Nanobody designs against a putative two-component response regulator from Fulvivirga

Target sequence, possibly one domain of the protein: MKRKKLLIIHKDDSTRREMHNILSHFDFDLVYADDALHGLYAAKSASPDLIISEVNVAILNGLEMCQMIRNDKEIRGIPMILLHNELDLEYIRKAKLIEVNAFLIKPYLDNSLIYAIKSALHEDDLHINKNRRPLRYEDCKVPVLSKVQYA

Starting nanobody, numbered sequentially along the chain: QVQLVESGGGLVQAGGSLRLSCAASGRTISDLIMGWFRQAPGKERDIVAAIFPSGDSTYYADSVKGRFTISRDNAKNTVYLQMNSLKPEDTAVYYCNAIGQDYETGKIKSSWGQGTQVTVSS

Computed backbone of the complex, before any changes:
């Protein structure tokens, strides 16, 4: 069975560490990019099964990147999740127009991220990374804060 | 490592046209994402257009759609930006960008040219 490949596009280390801490518990092939142009290259060259990106990334904004992906015949079908640090109805409207699969506002709950990933991949369960301890109930009960805890 | 040199900028009247060139050396551009960005004084560098290596898929910022065309000539190792129907708000320094895997380190790397000034007078 082939591992699902996730491309994570972030502006700073805090988002990268958040994603790593949660997603490393699952059997994913994680690819990181620290700006939108590296993200576009990785999307073309690695053909990920899912793209997760901040809206505020370096070089171009995440919505512009998503539009470029939707314009490319080879990668237009890759599901995408956008992360933003404020509620912005115009960005949400634009994300819907370009068929972004989910739009999450930071801070978000770990379970909200996991649910969005399951939905985008059309998977009922995520495979556990055999080289990592499984997520425990305590790991998933993040307080009212929506963002991922750092390791 | 790729070196990029832009040319073709200048002063042009509103409604006019310019063609920018980006000559690459040190590496072929056939497997690189090539792009044009611009920076007006006091503003951040914004994407204008990009062209993907395989299949030549393209992207254009909304402000330039229908007026600008990005293209590449792999045989000449050169990327072009044809700019038609120019407006004063197109005034900026235009930068060529290349992104791809660095053969020495295996990491994805971005390279920039020095820029070429485009000034559109009303």

All structures and binding changes described here were computational predictions, not experimental observations.

Mutant 1. Leucine in place of Phe52, in CDR2, was predicted to improve binding greatly. The phenylalanine had rested against the target's Leu40, Lys44 and Met68. Leucine kept Leu40 and Met68 and traded Lys44 for Asp72, while the nanobody resettled and its Ser57 gained a hydrogen bond to the target's Met68 backbone. A smaller, more flexible hydrophobic side chain probably fitted this patch better than a rigid ring. This mutant became the incumbent.

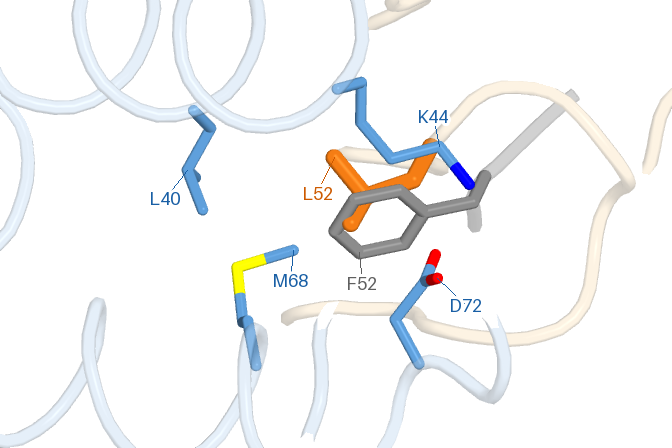
Leucine in place of Phe52 near Leu40, Lys44, Met68 and Asp72, with the old side chain gray, the new one orange and target residues blue. These views use one predicted model apiece and draw its polar contacts as dashes; the text goes by what most predictions agree on, which may be fewer bonds.

Mutant 2. Lysine in place of Ser54, in CDR2, with methionine in place of Ile108, in CDR3, ranked level with the incumbent. Ser54 had only grazed the target's Lys44, whereas lysine made a backbone hydrogen bond to it and reached Glu74. Methionine covered the same target residues as isoleucine: His38, Tyr41 and Ala42. The binder moved, gaining some contacts and losing others, and neither replacement was kept.

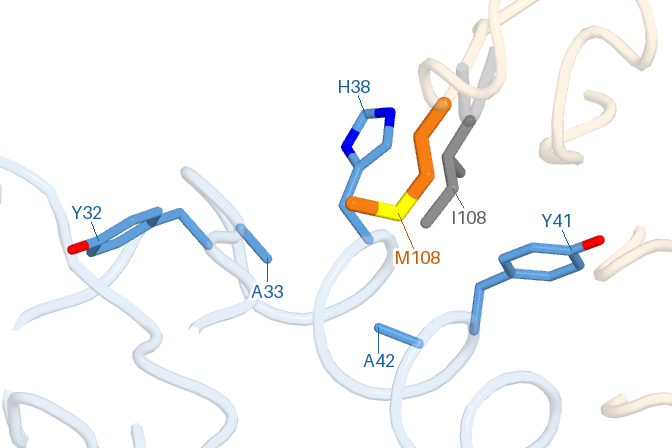
Methionine in place of Ile108, with the target's His38, Tyr41 and Ala42.

Mutant 3. Serine in place of Leu52 was predicted to impair binding severely. Leucine had touched the target's Leu40, Met68 and Asp72, but the mutant could not be placed reliably. Serine was presumably too short and polar to cover the two hydrophobic residues, so the earlier gain was not simply a matter of shrinking the side chain.

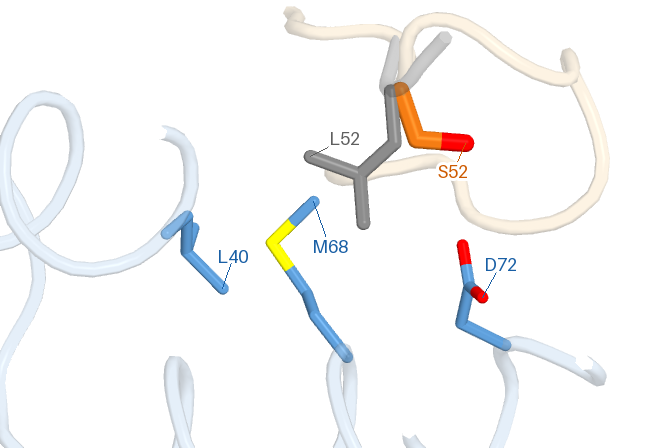
Serine in place of Leu52, overlaid on the earlier pose beside the target's Leu40, Met68 and Asp72.

Mutant 4. Phenylalanine in place of Ile99 and tyrosine in place of Gln101, both in CDR3, came out far behind in the prediction. Phenylalanine retained the target's Leu37, His38 and Tyr41. Tyrosine, however, gave up the glutamine's packing and backbone hydrogen bond with Tyr41 and met the target's Ser146 instead. The binder shifted, and its framework residues Phe37 and Ile47 lost the target's Ile59. The rings may have crowded the interface, though neither could be blamed individually.

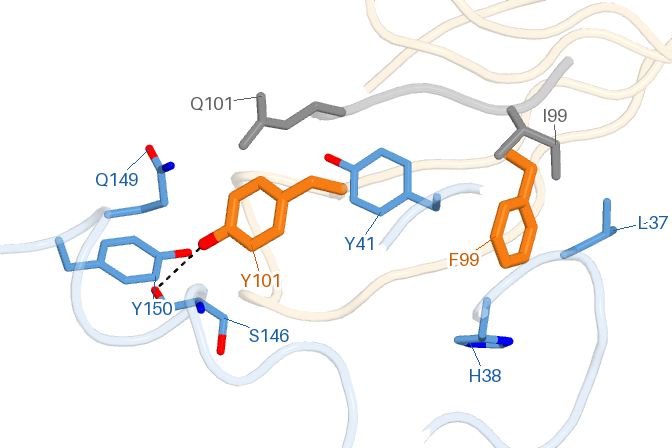
Phenylalanine in place of Ile99 and tyrosine in place of Gln101, with the target's Leu37, His38, Tyr41 and Ser146.

Mutant 5. Glutamate in place of Asp31, in CDR1, left predicted binding essentially unchanged. Both acids only brushed the target's Tyr41, so the extra length apparently found nothing to engage.

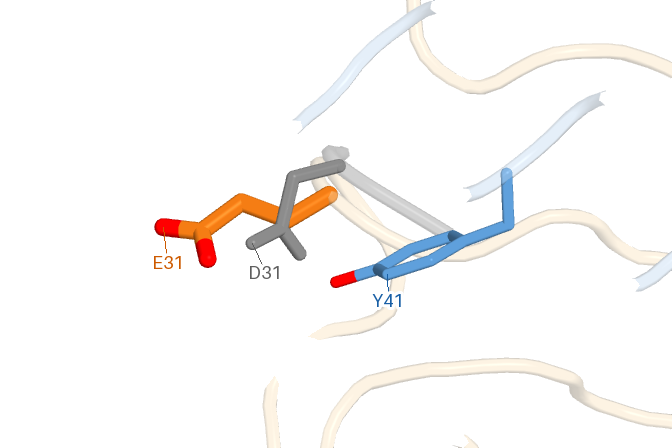
Glutamate in place of Asp31, near the target's Tyr41.

Mutant 6. Serine in place of Asp56, in CDR2, ranked neither better nor worse. Aspartate had lain at the fringe of the target's Asn71 and Lys73, and after some movement of the binder, serine was just as marginal to Asp72 and Lys73. The negative charge seemed dispensable despite the nearby lysine.

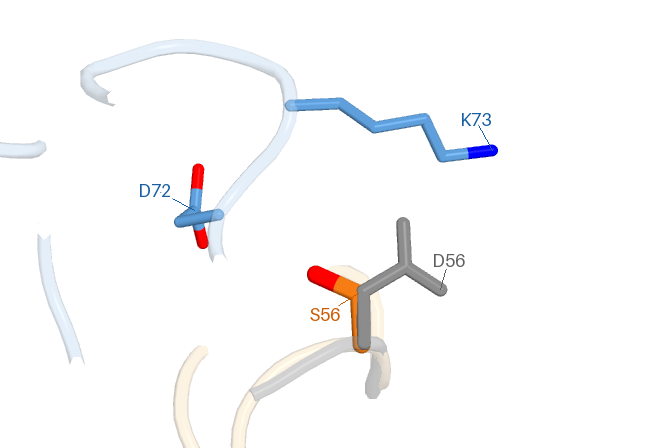
Serine in place of Asp56, near the target's Asp72 and Lys73.

Mutant 7. With tyrosine in place of Ile33, in CDR1, the design ranked much worse. Isoleucine had bridged the target's Leu37, Leu40 and Tyr41, of which tyrosine kept only Leu37. The binder's Leu52 also lost Leu40, its Gln101 stopped packing against Tyr41, and its Ser57 lost the bond to Met68. A new hydrogen bond from the binder's Ser110 to His38 did not compensate. The bulky ring probably prevented its neighbors from seating closely.

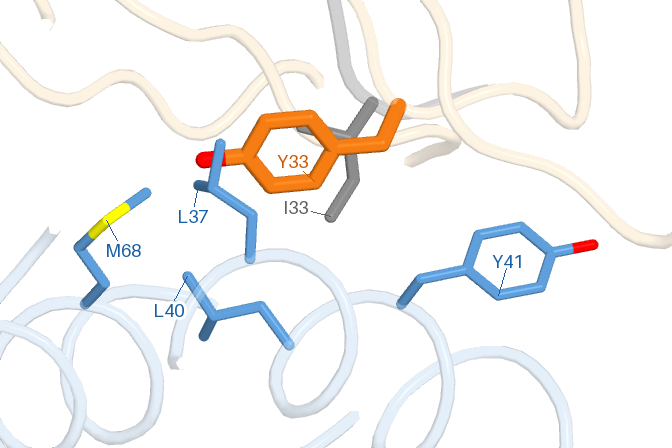
Tyrosine in place of Ile33, with the target's Leu37, Leu40, Tyr41 and Met68.

Mutant 8. Methionine in place of Ile33 came out even in the prediction. It preserved the contacts with the target's Leu37, Leu40 and Tyr41, suggesting that a flexible nonpolar chain could do the same job. The binder adjusted its position and its Pro53 gained contacts with Tyr41 and Lys44, without net benefit.

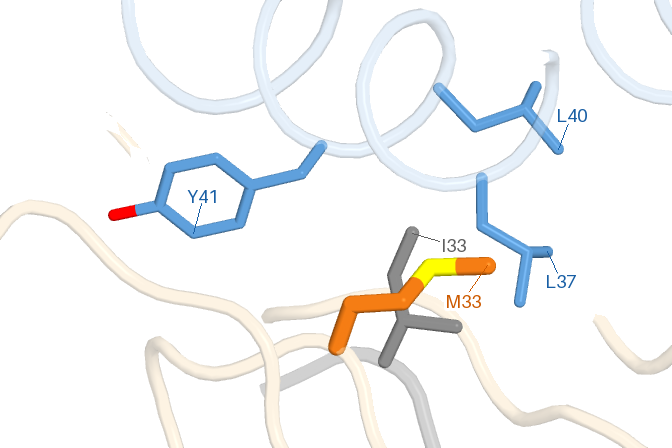
Methionine in place of Ile33, with the target's Leu37, Leu40 and Tyr41.

Mutant 9. Glycine in place of Ser54, together with valine in place of Ile99, was predicted to boost binding. Position 54 stayed peripheral, now skirting the target's Glu74 rather than Lys44, and valine kept Leu37, His38 and Tyr41. Elsewhere, the binder's Pro53 made a backbone hydrogen bond to Lys44, its Tyr59 bonded to Glu64, and its Ser57 switched from Met68 to Asp72, which Leu52 no longer touched. Reduced bulk or a more pliable CDR2 may have eased the fit, but the two effects were not separated. Both replacements were carried into the new incumbent.

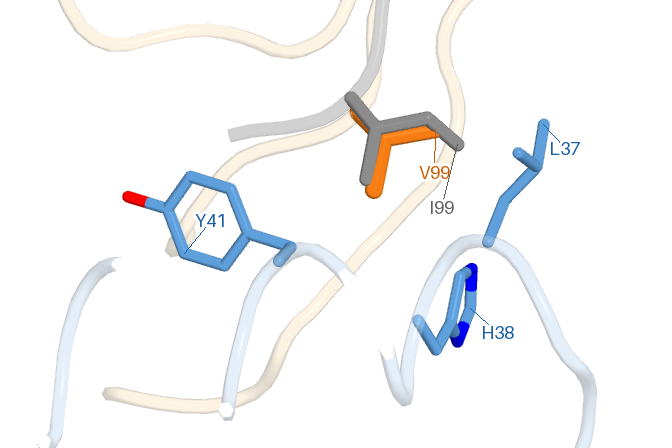
Valine in place of Ile99, with the target's Leu37, His38 and Tyr41.

Mutant 10. Phenylalanine in place of Pro53, in CDR2, made no appreciable difference to predicted binding. It kept proline's packing and backbone hydrogen bond with the target's Lys44 and added Tyr41 and Ser45. The binder's Ile33 lost the target's Leu37, which may have offset the added surface.

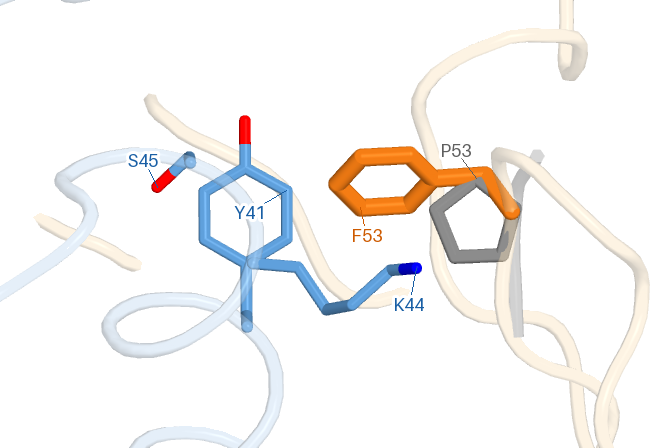
Phenylalanine in place of Pro53 beside the target's Tyr41, Lys44 and Ser45, with the old binder overlaid on the new pose.

Mutant 11. Serine in place of Lys109, in CDR3, ranked alongside the incumbent. Neither residue did more than skim the target's His38, so the lysine's length and charge appeared to contribute little.

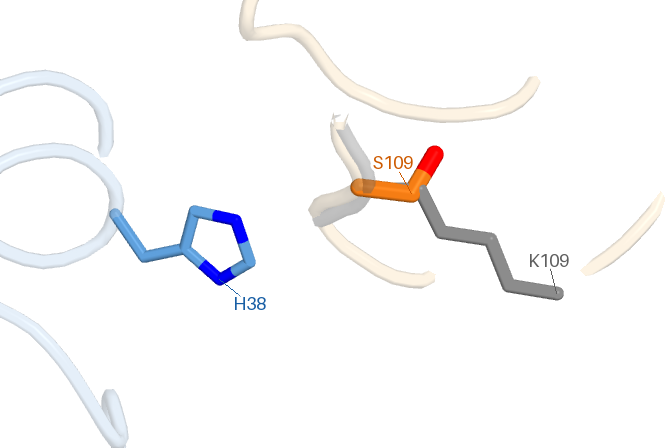
Serine in place of Lys109, near the target's His38.

Mutant 12. Threonine in place of Pro53 and serine in place of Thr58, both in CDR2, left the ranking about where it was. Threonine leaned on the target's Tyr41 rather than Lys44 but kept the hydrogen bond to Lys44, which used the backbone and evidently did not require proline. Position 58 remained marginal to the target's Met68. Even a new salt bridge from the binder's Asp56 to Lys73 brought no overall gain.

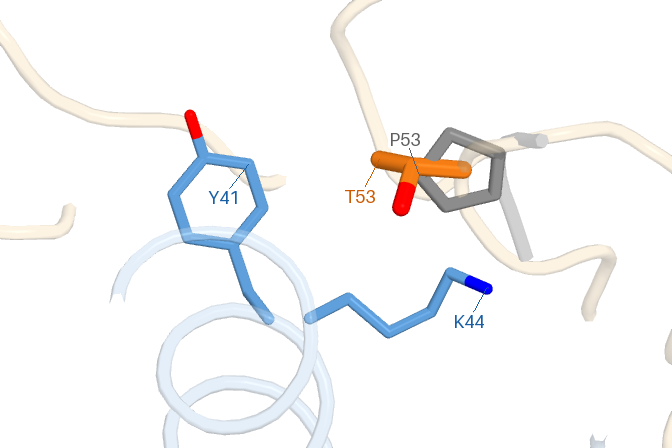
Threonine in place of Pro53, with the target's Tyr41 and Lys44.

Mutant 13. Leucine in place of Ile33 was predicted to bind about as well as the incumbent. It contacted the same target residues, Leu37, Leu40 and Tyr41, although the binder's Val99 lost Leu37. As with methionine, similar size and nonpolar character seemed to matter more than branching.

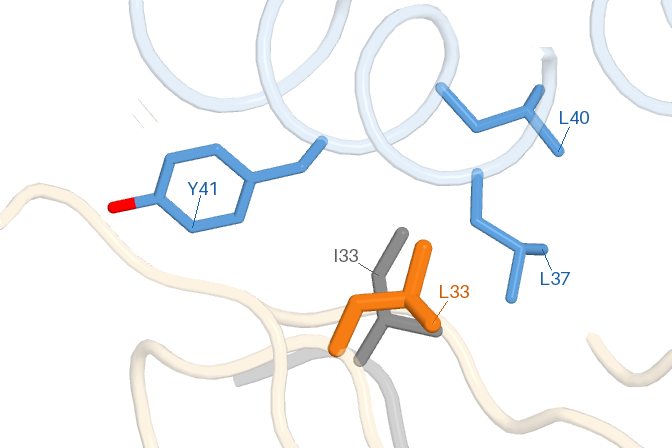
Leucine in place of Ile33, with the target's Leu37, Leu40 and Tyr41.

Mutant 14. Tryptophan in place of Ala50, in CDR2, with isoleucine in place of Val99, was predicted to diminish binding sharply. Alanine had scarcely reached the target's Leu37, while tryptophan spread across Leu37, Ile59, Leu60 and Met68. Yet the binder's Ile47 lost Leu37 and Ile59, its Tyr59 lost the bond to Glu64, and position 99 lost His38. Since isoleucine had served at 99 in earlier incumbents, tryptophan displacing existing contacts was the likelier cause, though it was not tested alone.

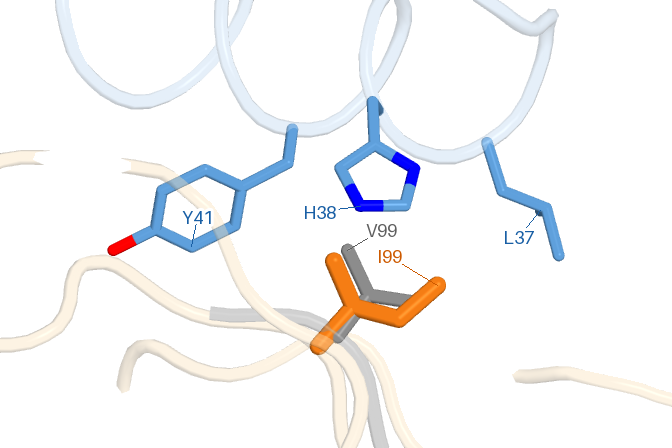
Isoleucine in place of Val99, with the target's Leu37, His38 and Tyr41.

Mutant 15. Phenylalanine in place of Leu32, in CDR1, and proline in place of Gly100, in CDR3, ranked far worse. Both positions had only glancing contact with the target's Tyr41 before and after, so the contacts did not explain the drop. Either replacement might have strained its loop.

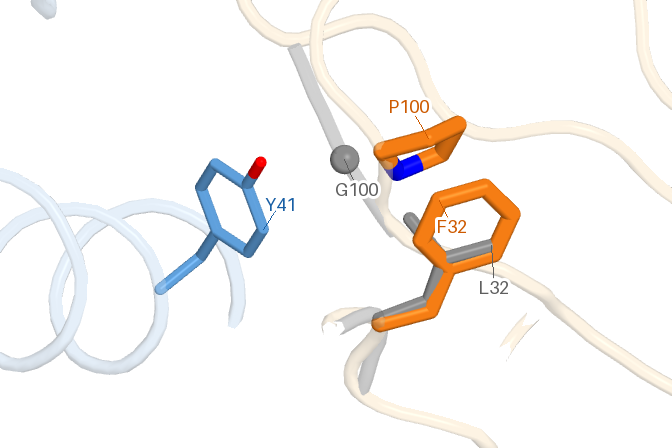
Phenylalanine in place of Leu32 and proline in place of Gly100 near the target's Tyr41, with the old binder overlaid on the new pose.

Mutant 16. Serine in place of Ile108 came out level in the prediction. It still met the target's His38 and Tyr41 but not Ala42, and the binder's Tyr59 lost its bond to Glu64. Neither that bond nor hydrophobic bulk at 108 appeared essential.

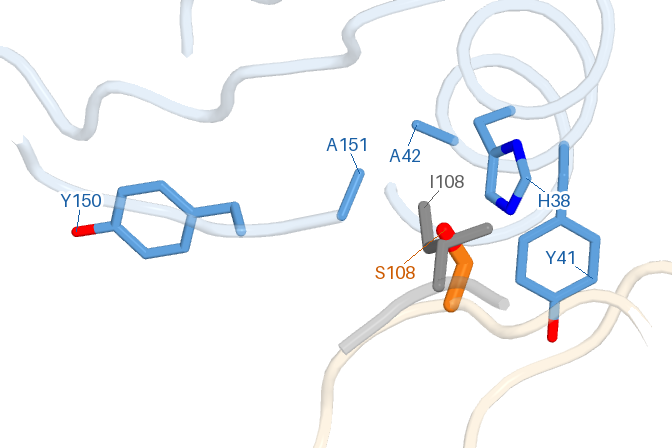
Serine in place of Ile108, with the target's His38, Tyr41 and Ala42.

Mutant 17. Phenylalanine in place of Ile108 had no clear effect on predicted binding. The ring added the target's Val31 and Ala33 to His38, Tyr41 and Ala42, while the binder's Gln101 lost its backbone hydrogen bond to Tyr41. The site seemed to have room for a large residue without rewarding one.

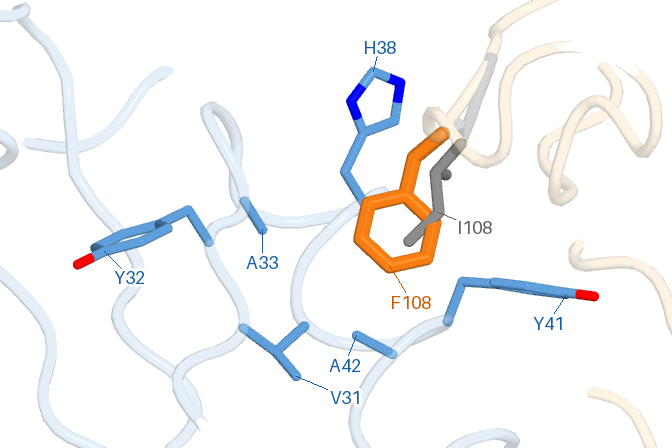
Phenylalanine in place of Ile108, with the target's Val31, Ala33, His38, Tyr41 and Ala42.

Mutant 18. Phenylalanine in place of Leu32, with lysine in place of Ile33, was predicted to impair binding heavily. No dependable bound arrangement emerged. Lysine would have brought a charge to the target's Leu37, Leu40 and Tyr41, where isoleucine had sat, which was plausibly costly. However, Phe32 was also present in mutant 15, so the cause remained uncertain.

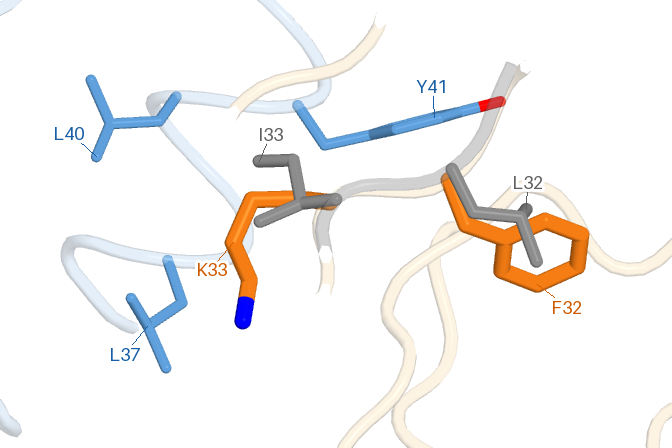
Lysine in place of Ile33 and phenylalanine in place of Leu32, with the target's Leu37, Leu40 and Tyr41.

The best design overall was mutant 9, carrying Leu52, Gly54 and Val99. It ranked far better than the start, and its interface was predicted with confidence.

Final sequence: QVQLVESGGGLVQAGGSLRLSCAASGRTISDLIMGWFRQAPGKERDIVAAILPGGDSTYYADSVKGRFTISRDNAKNTVYLQMNSLKPEDTAVYYCNAVGQDYETGKIKSSWGQGTQVTVSS

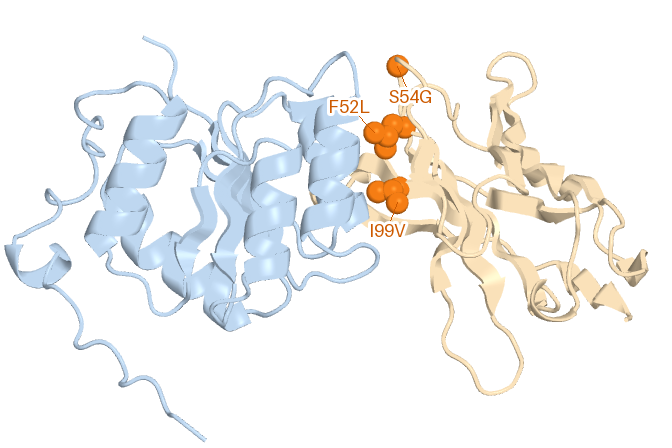
The final complex, with the target pale blue, the binder pale orange and side chains that differ from the start as orange spheres.

The predictions favored covering the target's Leu37, Leu40, Tyr41 and Met68 with modestly sized nonpolar side chains: leucine at binder position 52, isoleucine, leucine or methionine at 33, and valine at 99 alongside glycine at 54. The framework's Phe37 and Ile47, never varied, extended that cover over the target's Ile59 and Leu60. Around this core, the binder's Pro53, Ser57, Tyr59, Gln101 and Ser110 made hydrogen bonds to Lys44, Asp72, Glu64, Tyr41 and His38, respectively. Binder positions 31, 53, 56, 58, 108 and 109 tolerated the replacements tried, and extra contacts there earned nothing.

The predictions argued against phenylalanine or serine at 52 and tyrosine at 33. On the weaker evidence of paired replacements, they also disfavored lysine at 33, proline at 100 and aromatic residues at 32, 50, 99 and 101. Overall, they favored a close aliphatic fit at the core over additional bulk.